Mutating a nanobody against a Thermoplasmata methyltransferase

The target is the putative ribosomal RNA large subunit methyltransferase H from Thermoplasmata.

Target sequence: MKITIISLGKLKENYFKAAQEDYLRRIEKFVNIEIVECERILNLDRFDFVAVLDERGKQMSSLEFAEFIRKLEIEGKKVCFIIGGWSGLEENIRKRADGIISLSKFTFPYQLARMILLEQIYRAFTIIRGIDYHK

Starting nanobody, numbered sequentially rather than by an antibody scheme: QLQLVESGGGLVQPGGSLRLSCAASGFTISDSIMAWVRQPHGKGLEYIATIMSVISFKYYSDSVKGRFTISRDNAKNTLYLQMNSLKPEDTAMYYCARLAFSSFSLQLYKGQGTQVTVSS

Predicted starting complex, target first:
């Protein structure tokens, strides 16, 4: 399994970059993960499953999200998460998407949305591996 | 049942300080992304501070950065907002909110909130 996060925006502040690195170090213990920052998505053919993060998408419990991730892991899928909003995507990219997932009904700054996604991915793997991180 | 109870609001003069508390029950705050939001009278909600659960990371909106500090006491299961150098534009109803580990949603509780009024 490989997870790729495509973000249509860059982290602009050093404390966001440091937080991203901390999350990546934790997640990399479980799965191969990368973050790609770009202005335009050209091609999604290398991915087996594409999820767009958008407020209109399906809200999932952490257990449901962990089960979703577990199924993709068992199947050896290459998974892409797109941060940038549904309406900002070109039509061919929207047609390619396999699902829309909501982080929140409340609009977040795009840098914070990435941090929230990274935390939810980490939590999903702790659930899948049966790890109690003591909270 | 899940419950968030805000307290510590009041009337304060410009330049003053307040500390808001949010007592949580029915879940463990250290397992959740926690936030403070505010609603000035007759206006929409403003997102002001967030504390992450997995890493030591705090986010503040530009309107409060440098003046407000979000923190939590895990032993008391309580979230705090220390508000310094208060201004009249900080006058609002203040709410705590959580993004549950069991949900991708940041849930705003429609409980009482706590009123902060900054005026001379």
């Amino acid at each position: 399994m490989k997870i790729t996060i495509i973000s249509l925006g860059k982290l602009k502040e050093n404390y966001f970059k440091a937080a991203q690195e901390d999350y990546l170090r934790r997640i990399e213990k479980f799965v191969n993960i990368e973050i790609v920052e770009c202005e335009r998505i050209l091609n999604l053919d290398r991915f087996d499953f594409v999820a767009v993060l958008d407020e209109r998408g399906k809200q999932m419990s952490s257990l449901e999200f962990a089960e979703f991730i577990r199924k993709l892991e068992i199947e050896g899928k290459k998974v892409c998460f797109i941060i940038g909003g549904w309406s900002g995507l070109e039509e061919n990219i929207r047609k390619r998407a396999d699902g829309i997932i909501s982080l929140s009904k409340f609009t977040f700054p795009y840098q914070l949305a990435r941090m929230i996604l990274l935390e939810q991915i980490y939590r999903a793997f702790t659930i899948i591996r049966g790890i109690d991180y003591h909270k | 049942q899940l419950q968030l109870v805000e307290s510590g609001g009041g009337l304060v003069q410009p330049g003053g300080s307040l500390r808001l508390s949010c007592a949580a029950s029915g879940f463990t705050i250290s397992d959740s992304i926690m936030a403070w939001v505010r609603q000035p009278h007759g206006k929409g909600l403003e997102y002001i501070a967030t504390i992450m659960s997995v890493i030591s990371f705090k986010y503040y909106s530009d309107s409060v950065k440098g003046r407000f500090t979000i923190s939590r006491d895990n032993a008391k299961n309580t979230l705090y907002l220390q508000m310094n150098s208060l201004k009249p534009e900080d006058t609002a109803m203040y709410y705590c909110a959580r993004l549950a580990f069991s949900s991708f949603s940041l849930q705003l509780y429609k409980g009482q909130g706590t009123q902060v009024t900054v005026s001379s």

All structures and binding effects described here are computed predictions, not measurements.

1. Q: What happens on mutating binder aspartate 31 to methionine and serine 53 to tyrosine? A: The design ranks worse than the starting nanobody, which remains the reference. Originally, the Asp31 backbone hydrogen-bonds to target Arg123, and Ser53 to target Glu119 and Arg123. The mutant cannot be placed reliably. Tyrosine may be too bulky for serine's polar niche, but neither mutation is tested alone.

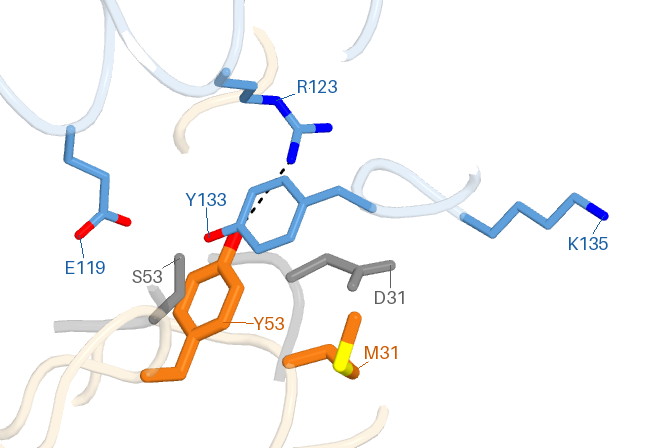
Serine 53 to tyrosine and aspartate 31 to methionine, with old side chains gray, new ones orange, and target Glu119, Arg123, Tyr133 and Lys135 blue. These views use one predicted model apiece and draw its polar contacts as dashes; the text counts only contacts that most of the models share.

2. Q: How does binder methionine 52 to phenylalanine fare? A: It is predicted to be harmless, ranking about level, and is not kept. Met52 lies against target Met115, Ile116 and Glu119; the ring trades Glu119 for Tyr23 and Leu112. This largely hydrophobic patch seems to accept either side chain, though binder Val54 loses its backbone hydrogen bond to target Glu119.

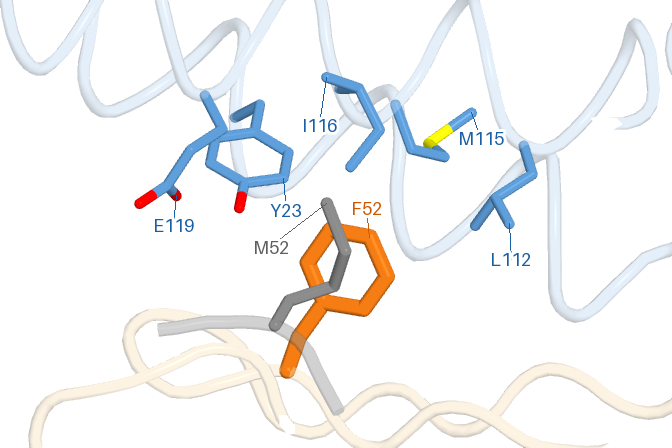
Methionine 52 to phenylalanine, with target Tyr23, Leu112, Met115, Ile116 and Glu119.

3. Q: What does binder isoleucine 55 to proline do? A: The modelled interaction gets weaker. Ile55 rests on a target helix at Ala19, Asp22, Tyr23 and Arg26. No dependable pose emerges with proline, which may cover less of that surface or distort the binder's loop.

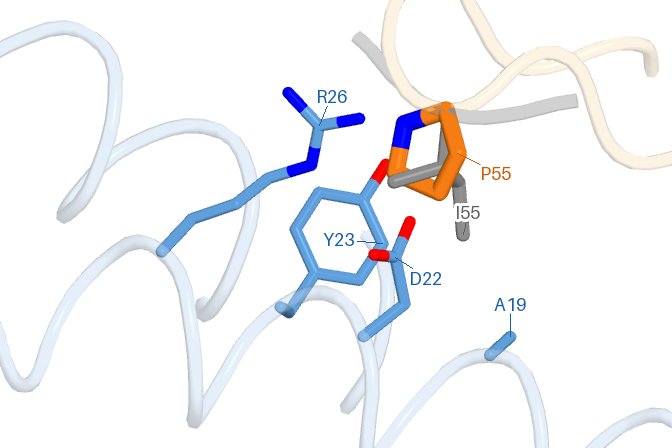
Isoleucine 55 to proline, beside target Ala19, Asp22, Tyr23 and Arg26.

4. Q: And binder isoleucine 55 to glutamate? A: This scores below the reference too, and its placement is uncertain. Glutamate could in principle pair with target Arg26, but Asp22 is also close, and the site probably prefers nonpolar packing.

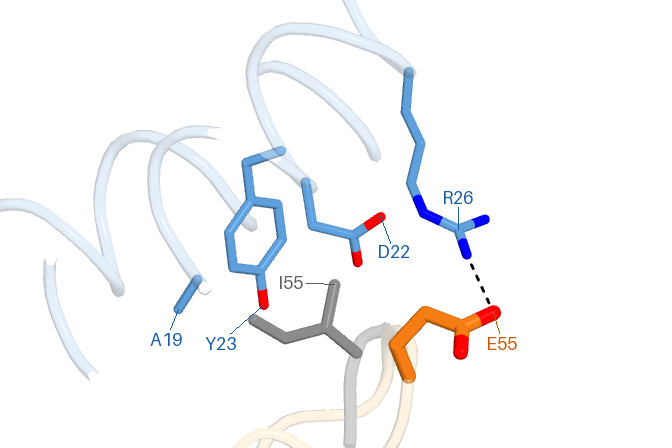
Isoleucine 55 to glutamate, beside target Ala19, Asp22, Tyr23 and Arg26.

5. Q: What follows from binder serine 30 to threonine with tyrosine 59 to histidine? A: The pair is predicted to be harmful. Neither residue at 30 touches the target consistently. Tyr59 spans target Phe16, Pro109 and Leu112, whereas the smaller histidine keeps only Phe16 of these and hydrogen-bonds to Tyr15. Lost hydrophobic packing may contribute, as may a lost backbone hydrogen bond between binder Ser102 and target Ser62.

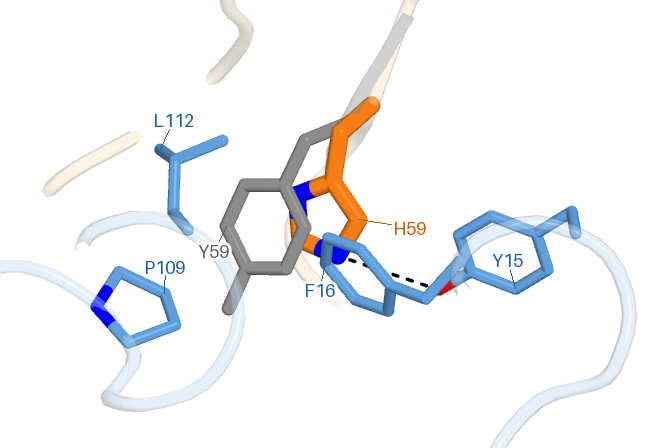
Tyrosine 59 to histidine, with target Tyr15, Phe16, Pro109 and Leu112.

6. Q: How do binder isoleucine 33 to leucine and tyrosine 59 to alanine fare together? A: The design ranks far worse, with no trustworthy pose. Alanine removes the ring that meets target Phe16, Pro109 and Leu112, a plausible cost, though reshaping residue 33 against target Glu119 could also matter.

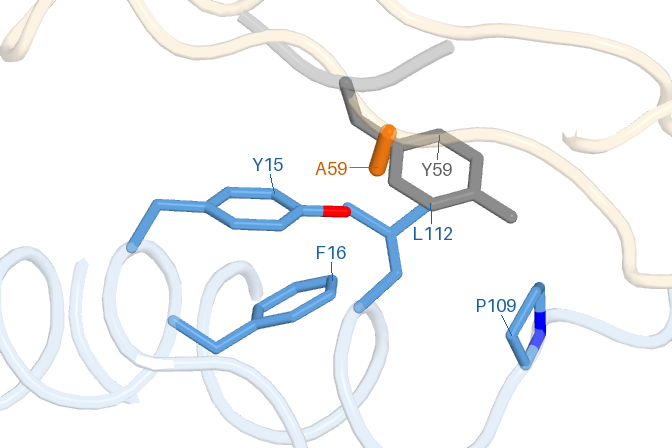
Tyrosine 59 to alanine, with target Tyr15, Phe16, Pro109 and Leu112.

7. Q: What about binder methionine 52 to leucine plus isoleucine 55 to glycine? A: The modelled interaction gets much weaker, and the new contacts are uncertain. Glycine has no side chain to lay against target Ala19 and Tyr23, while branched leucine may fit target Met115 and Ile116 less well than methionine. Either could be responsible.

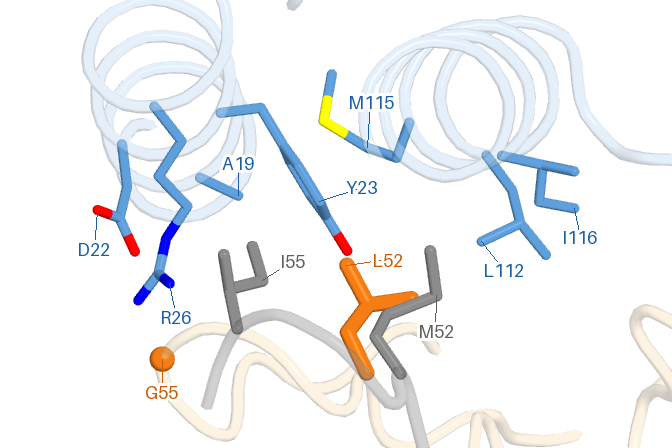
Methionine 52 to leucine and isoleucine 55 to glycine, near target Ala19, Tyr23, Met115 and Ile116.

8. Q: Where does binder aspartate 31 to serine with isoleucine 55 to proline rank? A: It scores far below the reference, without a reliable pose. Proline alone costs less, suggesting that Ser31 adds to the damage. Asp31 bonds to target Arg123 through its backbone, so that contact does not explain why.

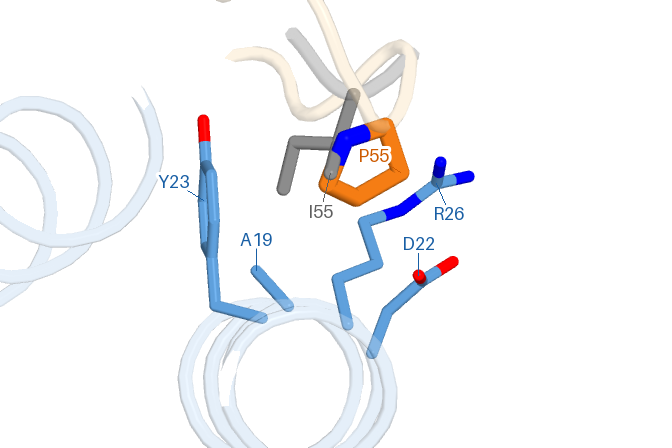
Isoleucine 55 to proline, near target Ala19, Asp22, Tyr23 and Arg26.

9. Q: What comes of binder isoleucine 33 to glutamine and serine 102 to leucine? A: Together they are predicted to be very harmful. In the reference, Ile33 leans on target Glu119, and the backbone of binder Ser102 hydrogen-bonds to target Ser62. Added polarity at 33 or bulk at 102 might disrupt these contacts, but the mutant's placement is too doubtful to tell.

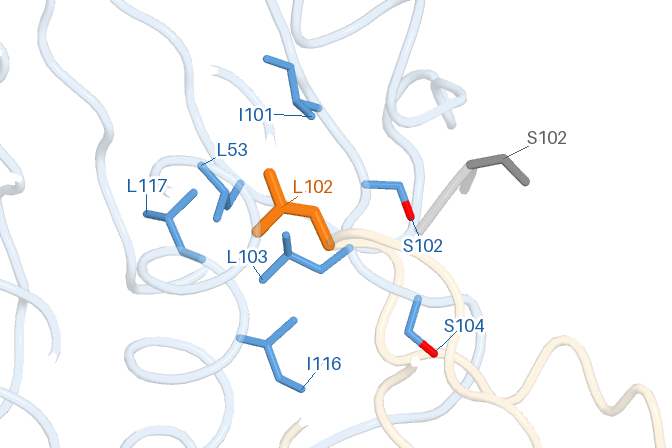
Serine 102 to leucine, laid onto the earlier pose, with target Leu53, Ile101, Leu103 and Ile116.

10. Q: How does the binder respond to phenylalanine 57 to aspartate and tyrosine 59 to methionine? A: It ranks far worse and finds no convincing pose. Phe57 covers target Tyr15, Phe16 and Ala19, and Tyr59 also meets Phe16. Removing both rings while adding a charge probably suits this hydrophobic surface poorly.

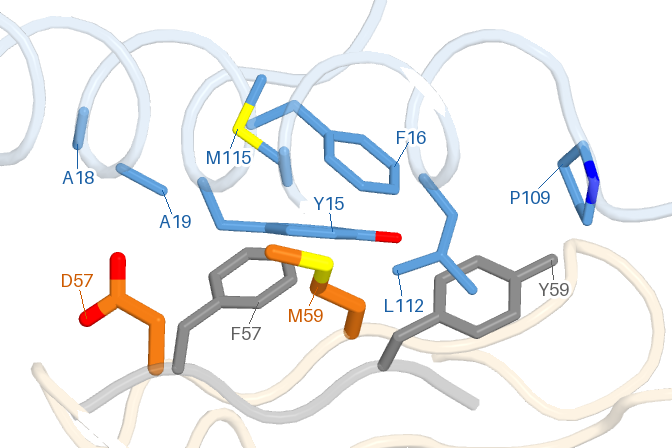
Tyrosine 59 to methionine and phenylalanine 57 to aspartate, with target Tyr15, Phe16, Ala19, Pro109 and Leu112.

11. Q: What is the effect of binder alanine 100 to glycine? A: It is predicted to be helpful, and this design becomes the reference. Ala100 has no consistent contact, and Gly100 only grazes target Leu103, Ile116 and Gln120. Next door, however, binder Phe101 leaves target Ser62 and Arg123 for Met60, Phe65 and Ile101. Glycine's small size or flexibility may let the ring reach these hydrophobic partners, outweighing a lost backbone hydrogen bond between binder Ser102 and target Ser62.

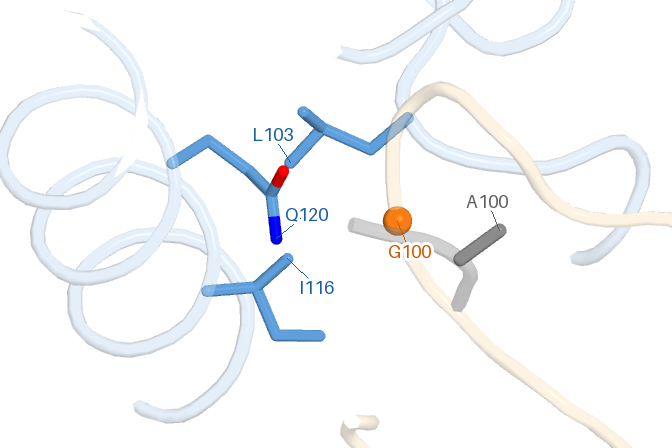
Alanine 100 to glycine, with the old binder laid onto the new pose, near target Leu103, Ile116 and Gln120.

12. Q: What about binder aspartate 31 to glutamine with serine 102 to aspartate? A: The design scores above the reference, and both mutations carry forward. Gln31 keeps the backbone bond to target Arg123 and also reaches Tyr133, packing against it and hydrogen-bonding to its backbone. Residue 102 trades a backbone bond with target Met60 for hydrogen bonds to the backbone and side chain of Ser62, natural partners for a carboxylate. Either mutation could supply the gain.

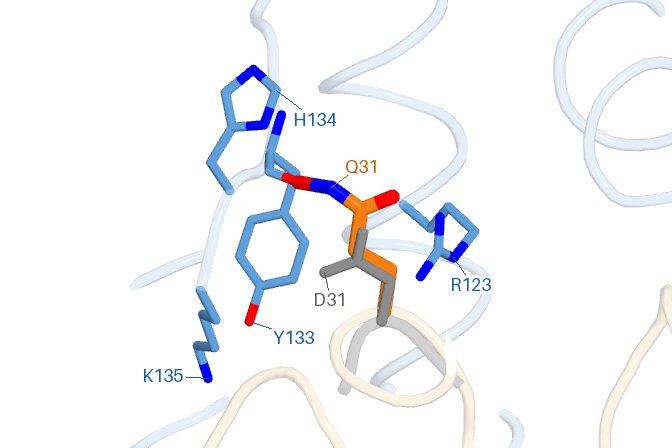
Aspartate 31 to glutamine, with target Arg123, Tyr133, His134 and Lys135.

13. Q: How do binder glycine 100 to threonine and serine 105 to glycine fare? A: The modelled interaction gets weaker. Thr100 loses glycine's light contacts, and residue 105 brushes target Gln59 instead of Lys105 and Phe106. The binder shifts, taking its Ile33 off target Ile116 and its Ala97 and Leu99 off target Phe106. Bulk at 100 may be the cause, though Gly105 could share the blame.

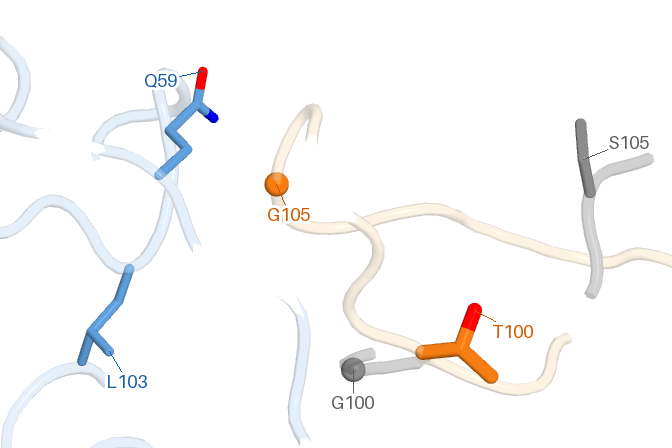
Glycine 100 to threonine and serine 105 to glycine, with the old binder laid onto the new pose, near target Gln59 and Leu103.

14. Q: What does binder glycine 100 to serine do alone? A: The design ranks far worse. Ser100 finds no steady partner, and the shifted binder loses the Gln31 bond to target Arg123 and the Ile33 contact with target Ile116. Together with the alanine and threonine designs, this suggests that the loop fits best without a side chain here.

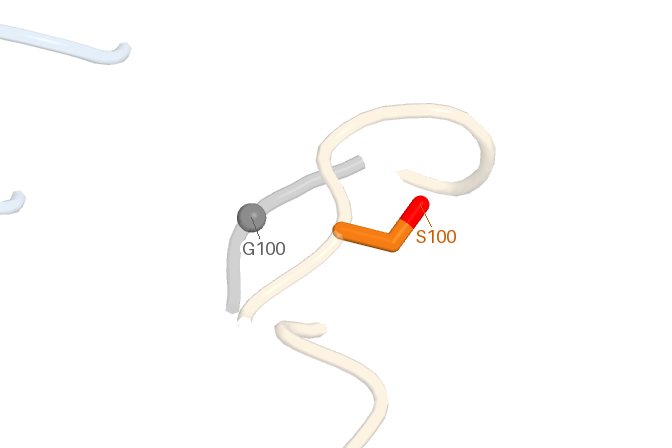
Glycine 100 to serine, with the old binder laid onto the new pose and no target residue close enough to draw.

15. Q: What follows from binder methionine 52 to tryptophan and phenylalanine 101 to alanine? A: The pair scores far below the reference. Trp52 keeps methionine's partners and adds target Tyr23 and Leu112. Ala101 abandons the pocket around target Met60, Phe65, Ile101 and Leu103, its backbone bonding to His134 instead. The pose moves, and binder Ser53 loses its hydrogen bond to target Glu119. Losing the Phe101 ring is a likely cause, but tryptophan's bulk cannot be excluded.

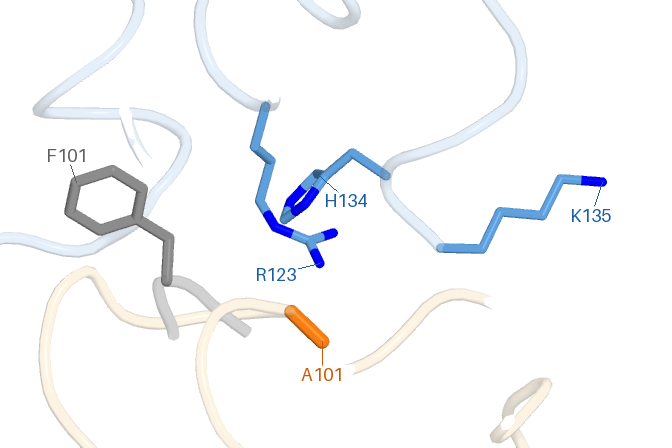
Phenylalanine 101 to alanine, with the old binder laid onto the new pose, near target Arg123, His134 and Lys135.

16. Q: What happens with binder valine 54 to aspartate and serine 103 to asparagine? A: The combination is predicted to be very harmful. Val54 nestles among target Tyr23, Arg26, Glu119, Tyr122 and Tyr133. Asp54 forms a salt bridge with Arg26 but keeps only Tyr133 among the rings, while residue 103 moves from target Ser104 to Ser61. The salt bridge may not repay placing a charge in an aromatic pocket near Glu119, although Asn103 could also contribute.

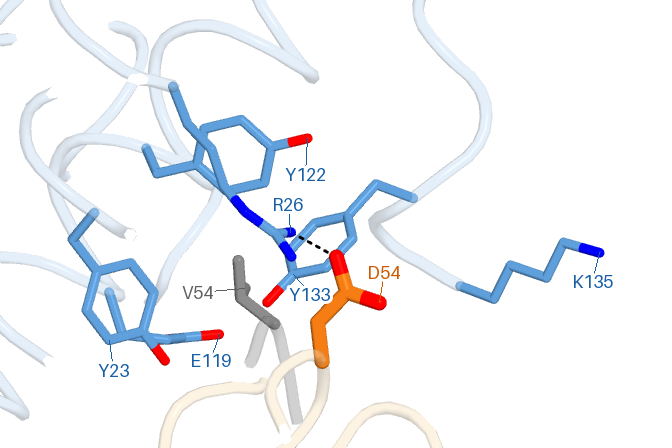
Valine 54 to aspartate, with target Tyr23, Arg26, Glu119, Tyr122 and Tyr133.

17. Q: How does binder methionine 52 to phenylalanine fare alongside valine 54 to leucine? A: The modelled interaction gets stronger, and both mutations are kept. Phe52 again meets target Tyr23, Leu112, Met115 and Ile116. Leu54 retains valine's tyrosine contacts, its backbone bonding to target Arg26 instead of Glu119, and binder Tyr59 gains a hydrogen bond to target Gln111. Since Phe52 alone is neutral in the starting nanobody, leucine may fill the pocket better, or the mutations may cooperate.

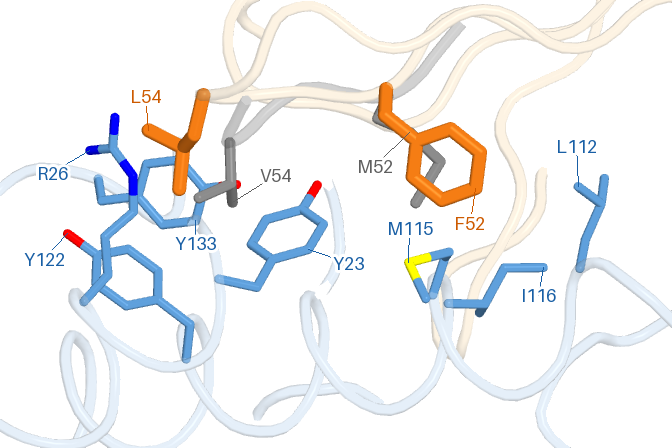
Valine 54 to leucine and methionine 52 to phenylalanine, with target Tyr23, Arg26, Leu112, Met115, Tyr122 and Tyr133.

Design 17 is the best overall and ranks far better than the start, carrying Gln31, Phe52, Leu54, Gly100 and Asp102 in a confidently predicted interface.

Final sequence: QLQLVESGGGLVQPGGSLRLSCAASGFTISQSIMAWVRQPHGKGLEYIATIFSLISFKYYSDSVKGRFTISRDNAKNTLYLQMNSLKPEDTAMYYCARLGFDSFSLQLYKGQGTQVTVSS

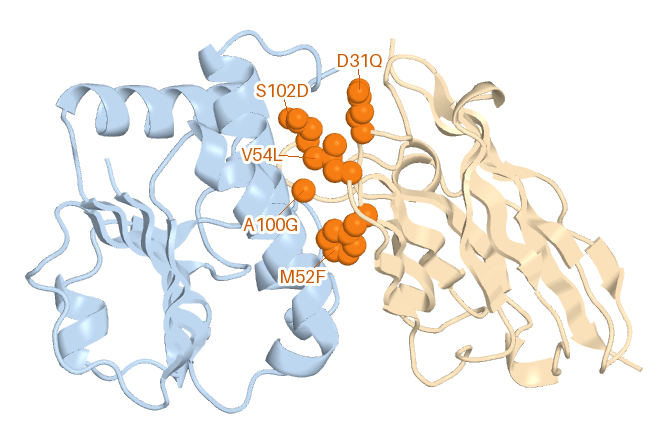
The final complex, with the target pale blue, the binder pale orange and the mutated side chains as orange spheres.

Against this target, the predictions favor broad hydrophobic coverage. Binder position 52 suits phenylalanine or methionine against target Met115 and Ile116, position 54 an aliphatic residue such as leucine among the target's tyrosines, and position 55 isoleucine against target Ala19 and Tyr23. Aromatic rings at binder 57 and 59 cover target Phe16, while binder Phe101 occupies the pocket at target Met60, Phe65 and Ile101, apparently helped by glycine at 100.

The favored polar contacts join binder Gln31 to target Arg123, a small Ser53 to target Glu119, and Asp102 to target Ser62. The predictions disfavor a side chain at binder 100 and proline or glutamate at 55. Less certainly, because the evidence comes from paired mutations, they argue against a negative charge at 54, bulk at 53, and shrinking or removing the rings at 57, 59 and 101.